A lone tyrosine, the only aromatic residue of the binding site, sits on a helix of the target, a PaaI family thioesterase from a Rhodocyclaceae bacterium. The site also includes neighboring strands and loops. The binder is a 113-residue nanobody, and each chain is numbered sequentially, without an antibody numbering scheme. All structures and binding effects here are computed, not measured.

Target sequence: MHLIRASMPVIEHGRTEIHVPHWDGVEQQHGFVHGGVVGMIADSAAGYAAMTVVPATASVLTVEYKMNLVAPADGEKLIARGSVLRPGRTLIVTRAEVFAVTDTRETLCALMQQTIMVMHGKAEK

Starting nanobody: QVQLVESGGGLVQPGRSLRLSCAASGYTLSNHPTAWYRQAPGKQRELVASILPGGITIYADSVKGRFTISRDNGKNTVYLQMNSLKPEDTAVYYCNVGYGAYWGQGTQVTVSS

This is the structural model for those sequences.
């Protein structure tokens, strides 16, 4: 697998964005980006968003998720937007939305909702 | 039992390079997101770089182009190559797997004249 270098230009309380730049022709058959990449960046955007709302000594574990692939990932760039829908001490609900970008137009290509369990560290409990 | 051991920190002058290593036991790094975080005194820890299963790498904007995360699956080790270091990079650097599931104890990086 070729190395993909993405960036996370937005890391805020309960919100992240991962930007995957244009790829050379490996994923350009019919203009589609590989579906595995879409799932991975959605999961990462949601997971790191959850990390922004937990104590520094805590961790998060995805206990369930559902992903809907709603359009081809047909664009020059992907943006995954992760957000915390419901913060909590024990359970966090997150959403990730993945957009395919062409010029300035964004098309939703995937939606993911996750339930994330907060694992508190020794120093906390 | 999972253990993560960071090494490679130290005191360096601005503009120099360091390579951090994170060796894991009891946990297979290639199956999970693995990341480097850093925490400067008086500040919250922040994500620096992540490497996902399948090899996608993700970088915070503040280190993009200067830092490179990589993984050696045969050694079950993740690296952070830090080039063009700045005083603002001074922090304790922590290896993390599984979105915070396991943390190392940290290695100090100090960038100072």
């Amino acid at each position: 697998m070729h190395l993909i270098r993405a960036s996370m230009p937005v890391i805020e309380h309960g919100r992240t964005e991962i930007h995957v730049p244009h790829w050379d022709g490996v994923e350009q058959q019919h203009g589609f980006v590989h579906g595995g990449v879409v799932g991975m960046i959605a999961d990462s955007a949601a997971g790191y968003a959850a990390m922004t709302v937990v104590p520094a000594t805590a961790s998060v574990l995805t206990v369930e998720y559902k992903m809907n692939l709603v359009a081809p990932a047909d664009g020059e760039k992907l943006i995954a937007r992760g957000s915390v829908l419901r913060p909590g001490r024990t359970l966090i609900v997150t959403r990730a939305e993945v957009f395919a970008v062409t010029d300035t137009r964004e098309t939703l290509c995937a939606l993911m909702q996750q339930t994330i369990m907060v694992m508190h560290g020794k120093a906390e409990k | 039992q999972v253990q993560l051991v960071e090494s490679g920190g130290g005191l360096v002058q601005p503009g120099r390079s360091l390579r951090l290593s994170c060796a894991a036991s009891g946990y297979t790094l290639s199956n999970h997101p693995t990341a480097w975080y850093r925490q400067a005194p008086g500040k919250q820890r922040e994500l620096v770089a992540s490497i996902l299963p399948g090899g996608i790498t993700i970088y915070a904007d503040s280190v993009k182009g200067r830092f490179t995360i990589s993984r050696d699956n045969g050694k079950n080790t993740v690296y952070l190559q830090m080039n063009s270091l700045k005083p603002e990079d001074t922090a304790v650097y922590y290896c993390n797997v599984g979105y915070g599931a396991y943390w190392g104890q940290g290695t100090q990086v100090t960038v100072s004249s």

## Design 1

How does p.Tyr99Gly affect the binder compared with the starting design? It probably underperforms by a wide margin, so the start remains the best design so far.

Tyr99 in CDR3 lies against target Asp43, Ser44, Gly47, Tyr48, Met51 and Val60, and hydrogen-bonds to Asp43 and the backbones of Ser44 and Val60. With glycine, no reliable complex emerges, suggesting that the ring anchors the loop.

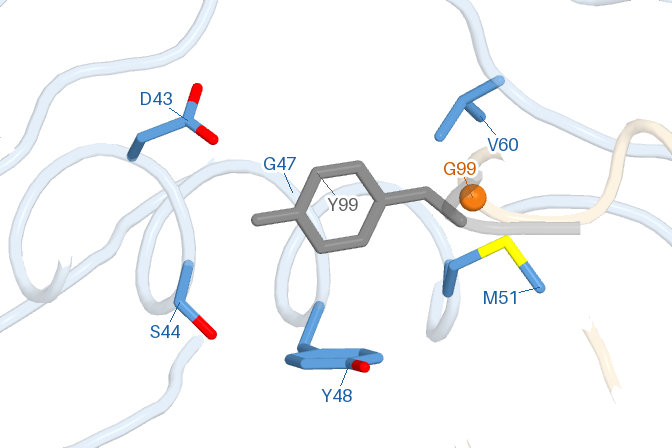
p.Tyr99Gly is overlaid on the earlier pose near target Asp43, Tyr48 and Met51, with the old side chain gray, the new residue orange and the target blue. These views use one predicted model apiece and draw its polar contacts as dashes; the description keeps to bonds found in a majority of the models.

## Design 2

What happens to affinity when p.Tyr59Ile/p.Ala101Met is introduced? Predicted affinity rises, and both mutations are carried forward.

In CDR2, Ile59 gives up tyrosine's contact and hydrogen bond with target Arg5 but keeps the backbone bonds to Ala6 and Met8. CDR3 residue 101 only grazes target Ser59 before and after. The contacts do not explain the gain, and neither mutation can be credited alone.

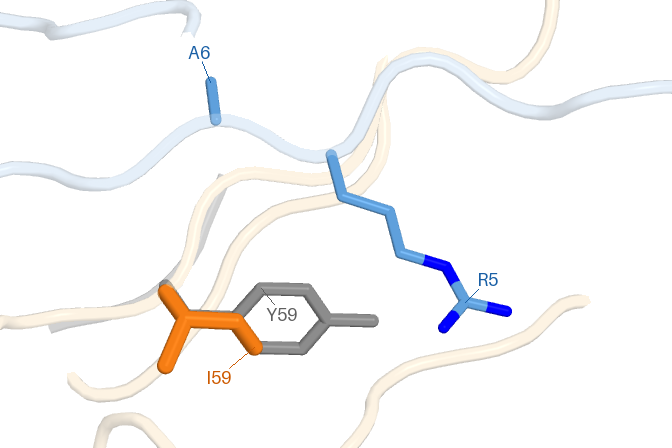
p.Tyr59Ile is shown with target Arg5 and Ala6.

## Design 3

Does p.Pro33His/p.Leu52Asn improve or worsen binding? It is predicted to worsen it, and the pair is dropped.

His33 in CDR1 gains a hydrogen bond to target Asp43, whereas proline merely brushed Tyr48. In CDR2, Leu52 rested against target Met40 and Ser44, but Asn52 scarcely reaches Met40. Binder Arg45 and Ser50 also lose their hydrogen bonds. The new polar contact may not repay these losses.

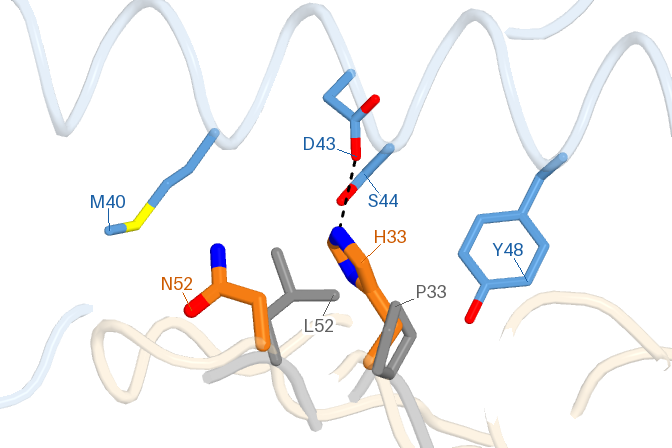
p.Pro33His/p.Leu52Asn is shown with target Met40, Asp43, Ser44 and Tyr48.

## Design 4

Would p.His32Asn/p.Ser50Pro make the binder better? Probably, yes, and this becomes the best design so far.

CDR1 residue 32 makes no lasting target contact in either form. In CDR2, Pro50 loses serine's hydrogen bond to target Tyr48 but still lies against it, while binder Ile58 gains contact with target Ala6 and Ser7. Proline's nonpolar ring may suit the tyrosine, though its contribution is not isolated.

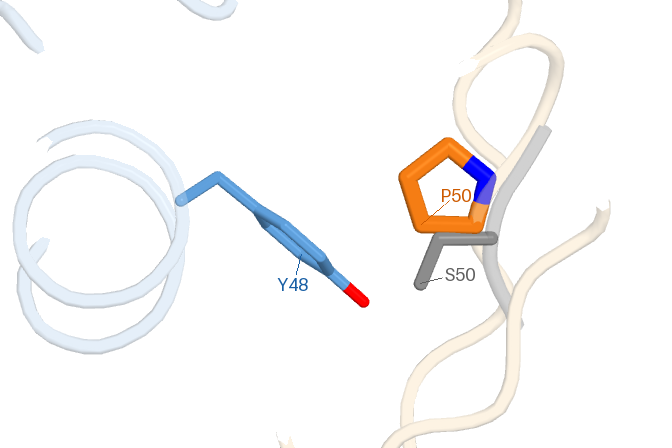
p.Ser50Pro is shown with target Tyr48.

## Design 5

How does p.Ile56Leu/p.Tyr99Ile compare with the best design so far? It probably underperforms badly, and is set aside.

Ile56 in CDR2 touched target Ile4, while Tyr99 bonded to target Asp43 and covered Gly47, Tyr48, Met51 and Val60. The variant has no dependable binding arrangement. As with glycine, losing the ring is a likely cause, although Leu56 may contribute.

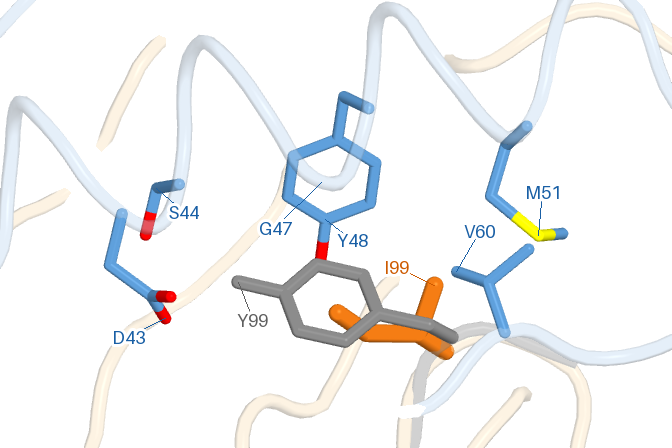
p.Tyr99Ile is overlaid on the earlier pose near target Gly47, Tyr48 and Met51.

## Design 6

What happens to affinity with p.Pro33Ile/p.Leu52Tyr? Predicted affinity falls sharply, and neither mutation is kept.

Pro33 skimmed target Tyr48, and Leu52 sat against target Met40 and Ser44. Both replacements are bulkier, and the model finds no convincing complex. Crowding against the helix is plausible, but either mutation could be responsible.

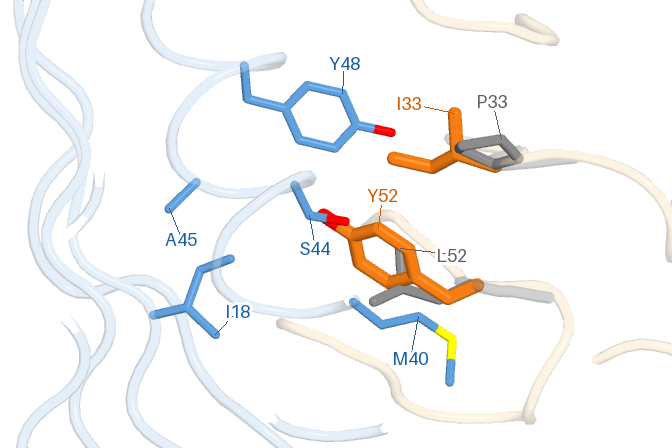
p.Pro33Ile/p.Leu52Tyr is overlaid on the earlier pose near target Met40, Ser44 and Tyr48.

## Design 7

Does p.Pro33Val improve or worsen binding? It improves predicted binding, so Val33 is carried forward.

Valine turns proline's glancing touch on target Tyr48 into closer contact, suggesting that a small branched side chain fits beside the ring. Binder Tyr99 loses its hydrogen bond to target Asp43, so that bond appears dispensable.

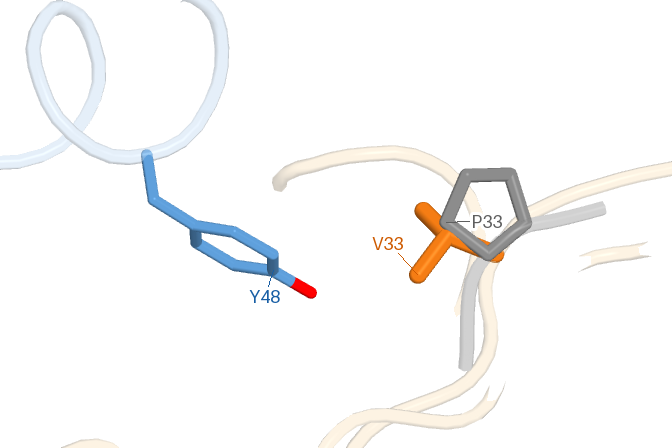
p.Pro33Val is shown with target Tyr48.

## Design 8

Would p.Asn31Lys/p.Ile56Asp make the binder better? Probably, yes, and both mutations join the best design so far.

CDR1 residue 31 has no persistent target contact either way. Ile56 touched target Ile4, Val37 and Met40; Asp56 gives up Val37 but adds a hydrogen bond to the Ile4 backbone. Binder Asp61 also gains contact and a backbone bond with target Met8. Aspartate may secure the loop by accepting a bond from an exposed amide, though Lys31 could share the credit.

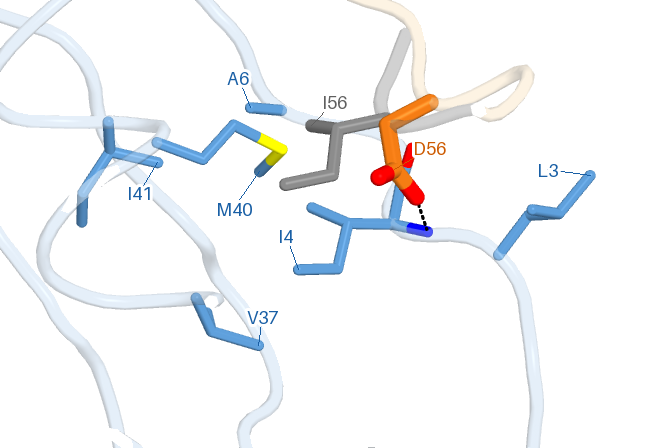
p.Ile56Asp is shown with target Ile4, Val37 and Met40.

## Design 9

How does p.Ile59Lys compare with the best design so far? It probably underperforms by a large margin, so Ile59 stays.

Lysine keeps the backbone bonds to target Ala6 and Met8 but loses isoleucine's contact with Ser7. Nearby, binder Thr57 loses its backbone bonds to target Ile4 and Ala6. Isoleucine favors an extended backbone, so flexible, charged lysine may loosen this strand pairing.

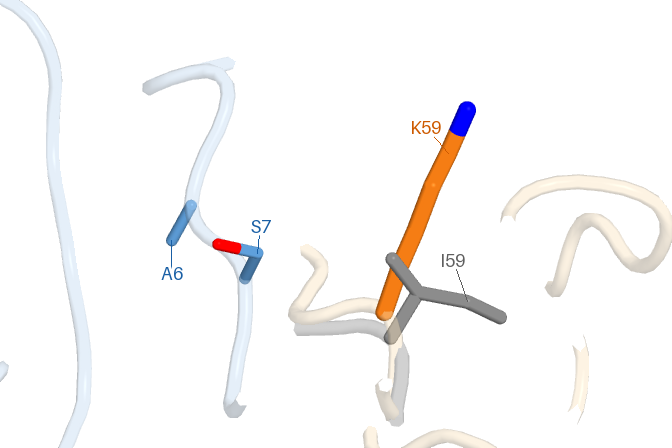
p.Ile59Lys is shown with target Ala6 and Ser7.

## Design 10

What happens to affinity when p.Val33Leu/p.Asp56Ile is introduced? Predicted affinity drops steeply, and the pair is discarded.

Val33 by now only brushes target Tyr48, while Asp56 bonds to the target's Ile4 backbone. The variant yields no trustworthy complex. Isoleucine cannot make that side-chain bond, but it occupied position 56 in earlier well-defined complexes, so a poor fit of Leu33 may also matter.

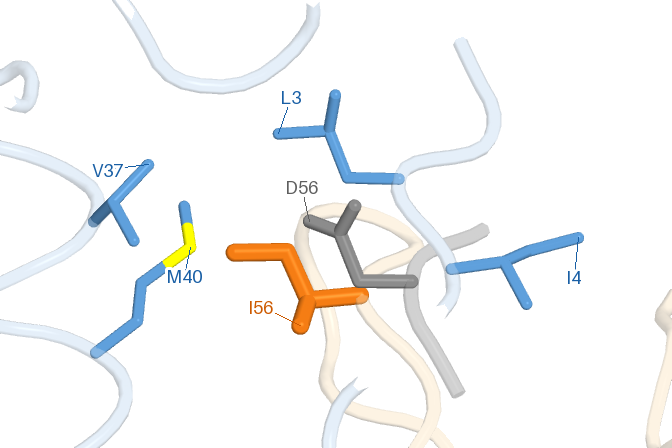
p.Asp56Ile is shown with target Ile4, Val37 and Met40.

## Design 11

Does p.Asp56Met/p.Ile59Asn improve or worsen binding? It is expected to worsen it greatly, and neither mutation is retained.

Met56 reaches target Ile4, Ala6, Val20 and Ile41 but lacks aspartate's hydrogen bond. Asn59 keeps its backbone bonds, yet both it and binder Lys64 are out of contact with target Ser7. The added hydrophobic contact apparently cannot offset a weaker hold along the strand.

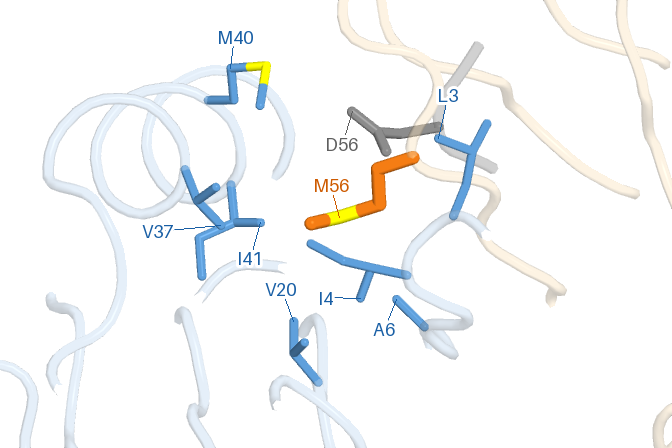
p.Asp56Met is shown with target Ile4, Ala6, Val20 and Ile41.

## Design 12

Would p.Asp56Trp/p.Ile59Asp make the binder better? Probably not; it looks far worse and is rejected.

Asp56 held the target's Ile4 backbone, and Ile59 lay along target Ala6, Ser7 and Met8. No credible complex is found after the change. Tryptophan may be too large, and aspartate is a poor strand former, but their effects cannot be separated.

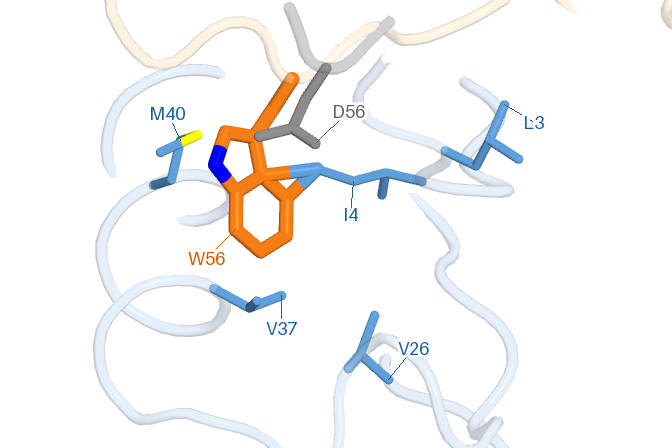
p.Asp56Trp is shown with target Ile4, Val37 and Met40.

## Design 13

How does p.Asp56Phe/p.Tyr99Ile affect the binder? It probably falls far short of the best design so far, which stands.

The mutations remove both the carboxylate bonded to target Ile4 and the ring spanning target Gly47, Tyr48, Met51 and Val60. The binder's placement becomes uncertain, perhaps because CDR2 and CDR3 are weakened together.

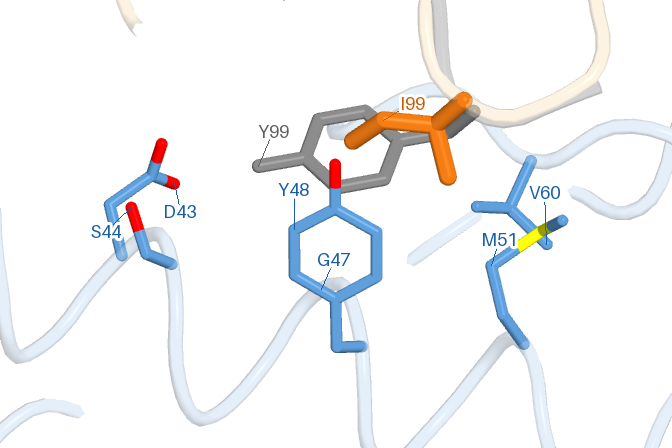
p.Tyr99Ile is overlaid on the earlier pose near target Tyr48, Met51 and Val60.

## Design 14

What happens to affinity with p.Asp56Ile/p.Gly100Arg? Predicted affinity falls heavily, so both mutations are left behind.

Ile56 trades the hydrogen bond to target Ile4 for contact with Val37 and Ile41. In CDR3, Gly100 only skirted target Met51, Ala58 and Ser59, whereas Arg100 bonds to the backbones of Met51 and Pro55. Framework Arg45, however, loses its bond to the target's Ala56 backbone. The two arginines may compete for the same loop.

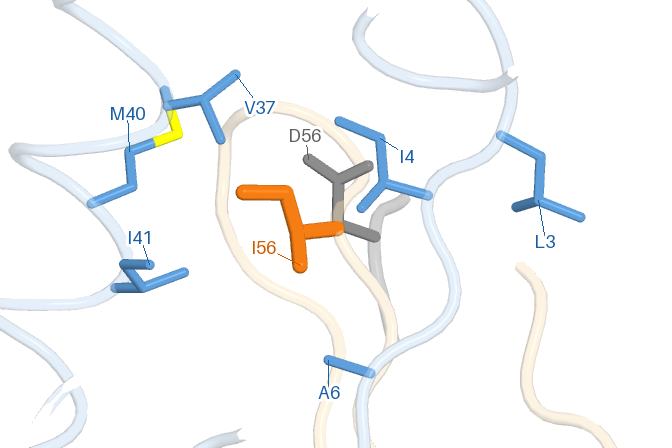
p.Asp56Ile is shown with target Ile4, Val37, Met40 and Ile41.

## Design 15

Does p.Thr57Tyr/p.Ile58Leu improve or worsen binding? Modelled binding is much worse, and the original residues stay.

In CDR2, Thr57 pairs its backbone with target Ile4 and Ala6, and Ile58 rests on target Ala6, Ser7 and Met8. The variant settles into no clear position. Replacing both beta-branched residues may disturb the strand's shape or fit.

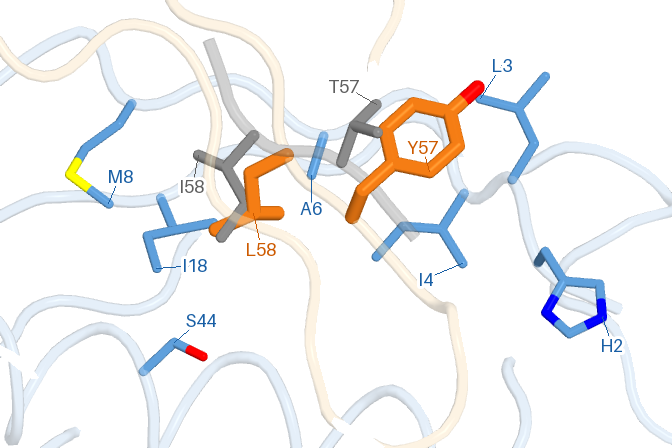
p.Thr57Tyr/p.Ile58Leu is shown with target Ile4, Ala6, Met8 and Ile18.

## Design 16

Would p.Ile59Tyr/p.Tyr99Ile make the binder better? Probably not; it looks much worse and is not kept.

Ile59, beside target Ser7, reverts to tyrosine, while Tyr99 gives up its ring beside target Tyr48 and Met51. No reliable complex results. Since Tyr59 was compatible with the starting complex, Ile99 is the likelier cause.

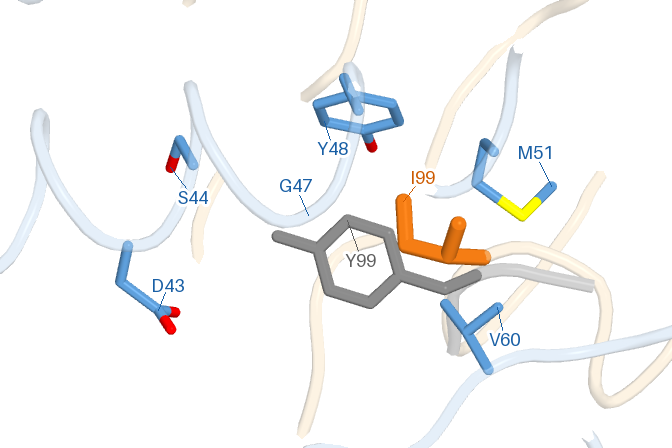
p.Tyr99Ile is overlaid on the earlier pose near target Gly47, Tyr48 and Val60.

## Design 17

How does p.Ile59Tyr/p.Gly100Arg compare with the best design so far? It probably underperforms severely, and is dropped.

Tyr59 regains its hydrogen bond to target Arg5 but lacks isoleucine's contact with Ser7. Unlike glycine, Arg100 bonds to the backbones of target Met51 and Ala58. Binder Arg45 again loses its bond to target Ala56, and binder Asp61 lets go of target Met8. The new bonds seem to displace more useful ones.

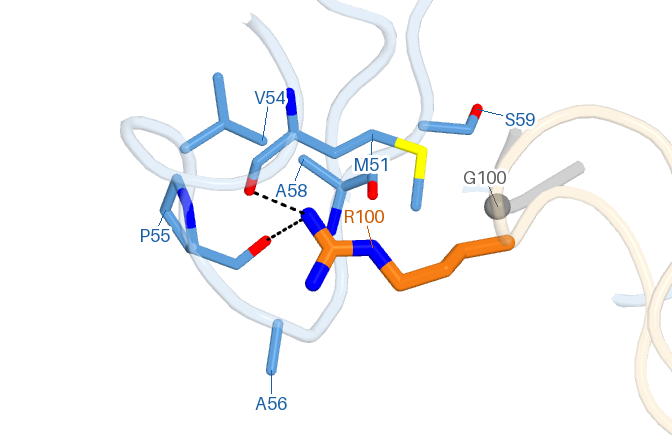
p.Gly100Arg is shown with target Met51, Ala56 and Ala58.

## Design 18

What happens to affinity when p.Gly100Lys is introduced? Predicted affinity falls sharply, so Gly100 remains.

Glycine lightly touched target Met51, Ala58 and Ser59, and lysine alone is enough to leave the complex poorly defined. Together with the arginine variants, this suggests that a long, positive side chain is unsuitable here, or that CDR3 needs glycine's flexibility.

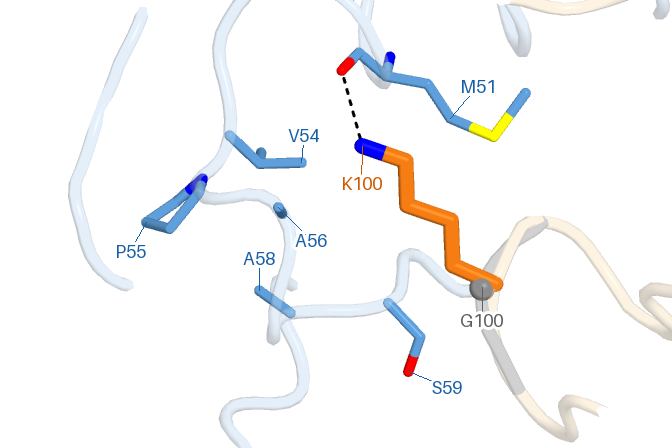
p.Gly100Lys is shown with target Met51, Ala58 and Ser59.

## The best design overall

Design 8 is the best overall, with a confidently modelled interface and far better predicted binding than the start. It carries p.Asn31Lys/p.His32Asn/p.Pro33Val/p.Ser50Pro/p.Ile56Asp/p.Tyr59Ile/p.Ala101Met.

Final nanobody: QVQLVESGGGLVQPGRSLRLSCAASGYTLSKNVTAWYRQAPGKQRELVAPILPGGDTIIADSVKGRFTISRDNGKNTVYLQMNSLKPEDTAVYYCNVGYGMYWGQGTQVTVSS

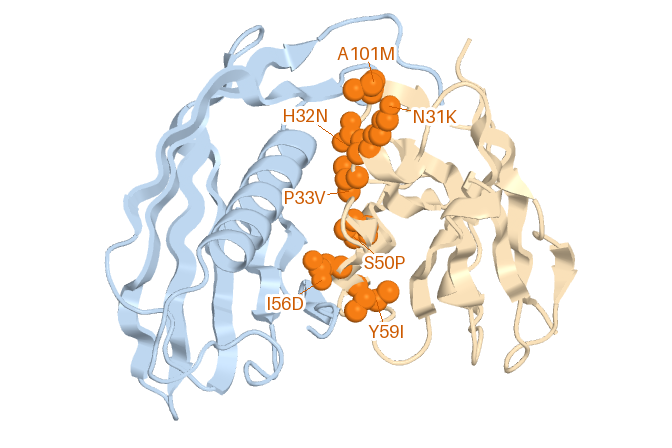
The final complex shows the target in pale blue and the binder in pale orange, with side chains that differ from the start as orange spheres.

## What this target wants

Against the target helix, the predictions favor keeping binder Tyr99, whose ring covers target Gly47, Tyr48, Met51 and Val60. They also favor nonpolar neighbors of modest size: binder Leu47, Pro50 and Val33 around target Tyr48, and binder Leu52 against target Met40.

Along target residues 4 to 8, they favor backbone pairing, with beta-branched binder Thr57, Ile58 and Ile59 supported by framework Asp61 and Lys64. Binder position 56 appears to suit a short hydrogen-bond acceptor such as aspartate, although it was never changed alone. Near the target's Ala56 loop, they favor binder Gly100, with framework Arg45 free to bond to the target backbone.

The predictions most clearly disfavor glycine at binder position 99 and lysine at 59 or 100. Evidence from paired mutations also weighs against isoleucine at 99, arginine at 100, hydrophobic replacements for Asp56, side chains larger than valine at 33, and asparagine or tyrosine at 52. Extra contacts offer little predicted benefit when they come at the cost of the existing bonds to the target backbone.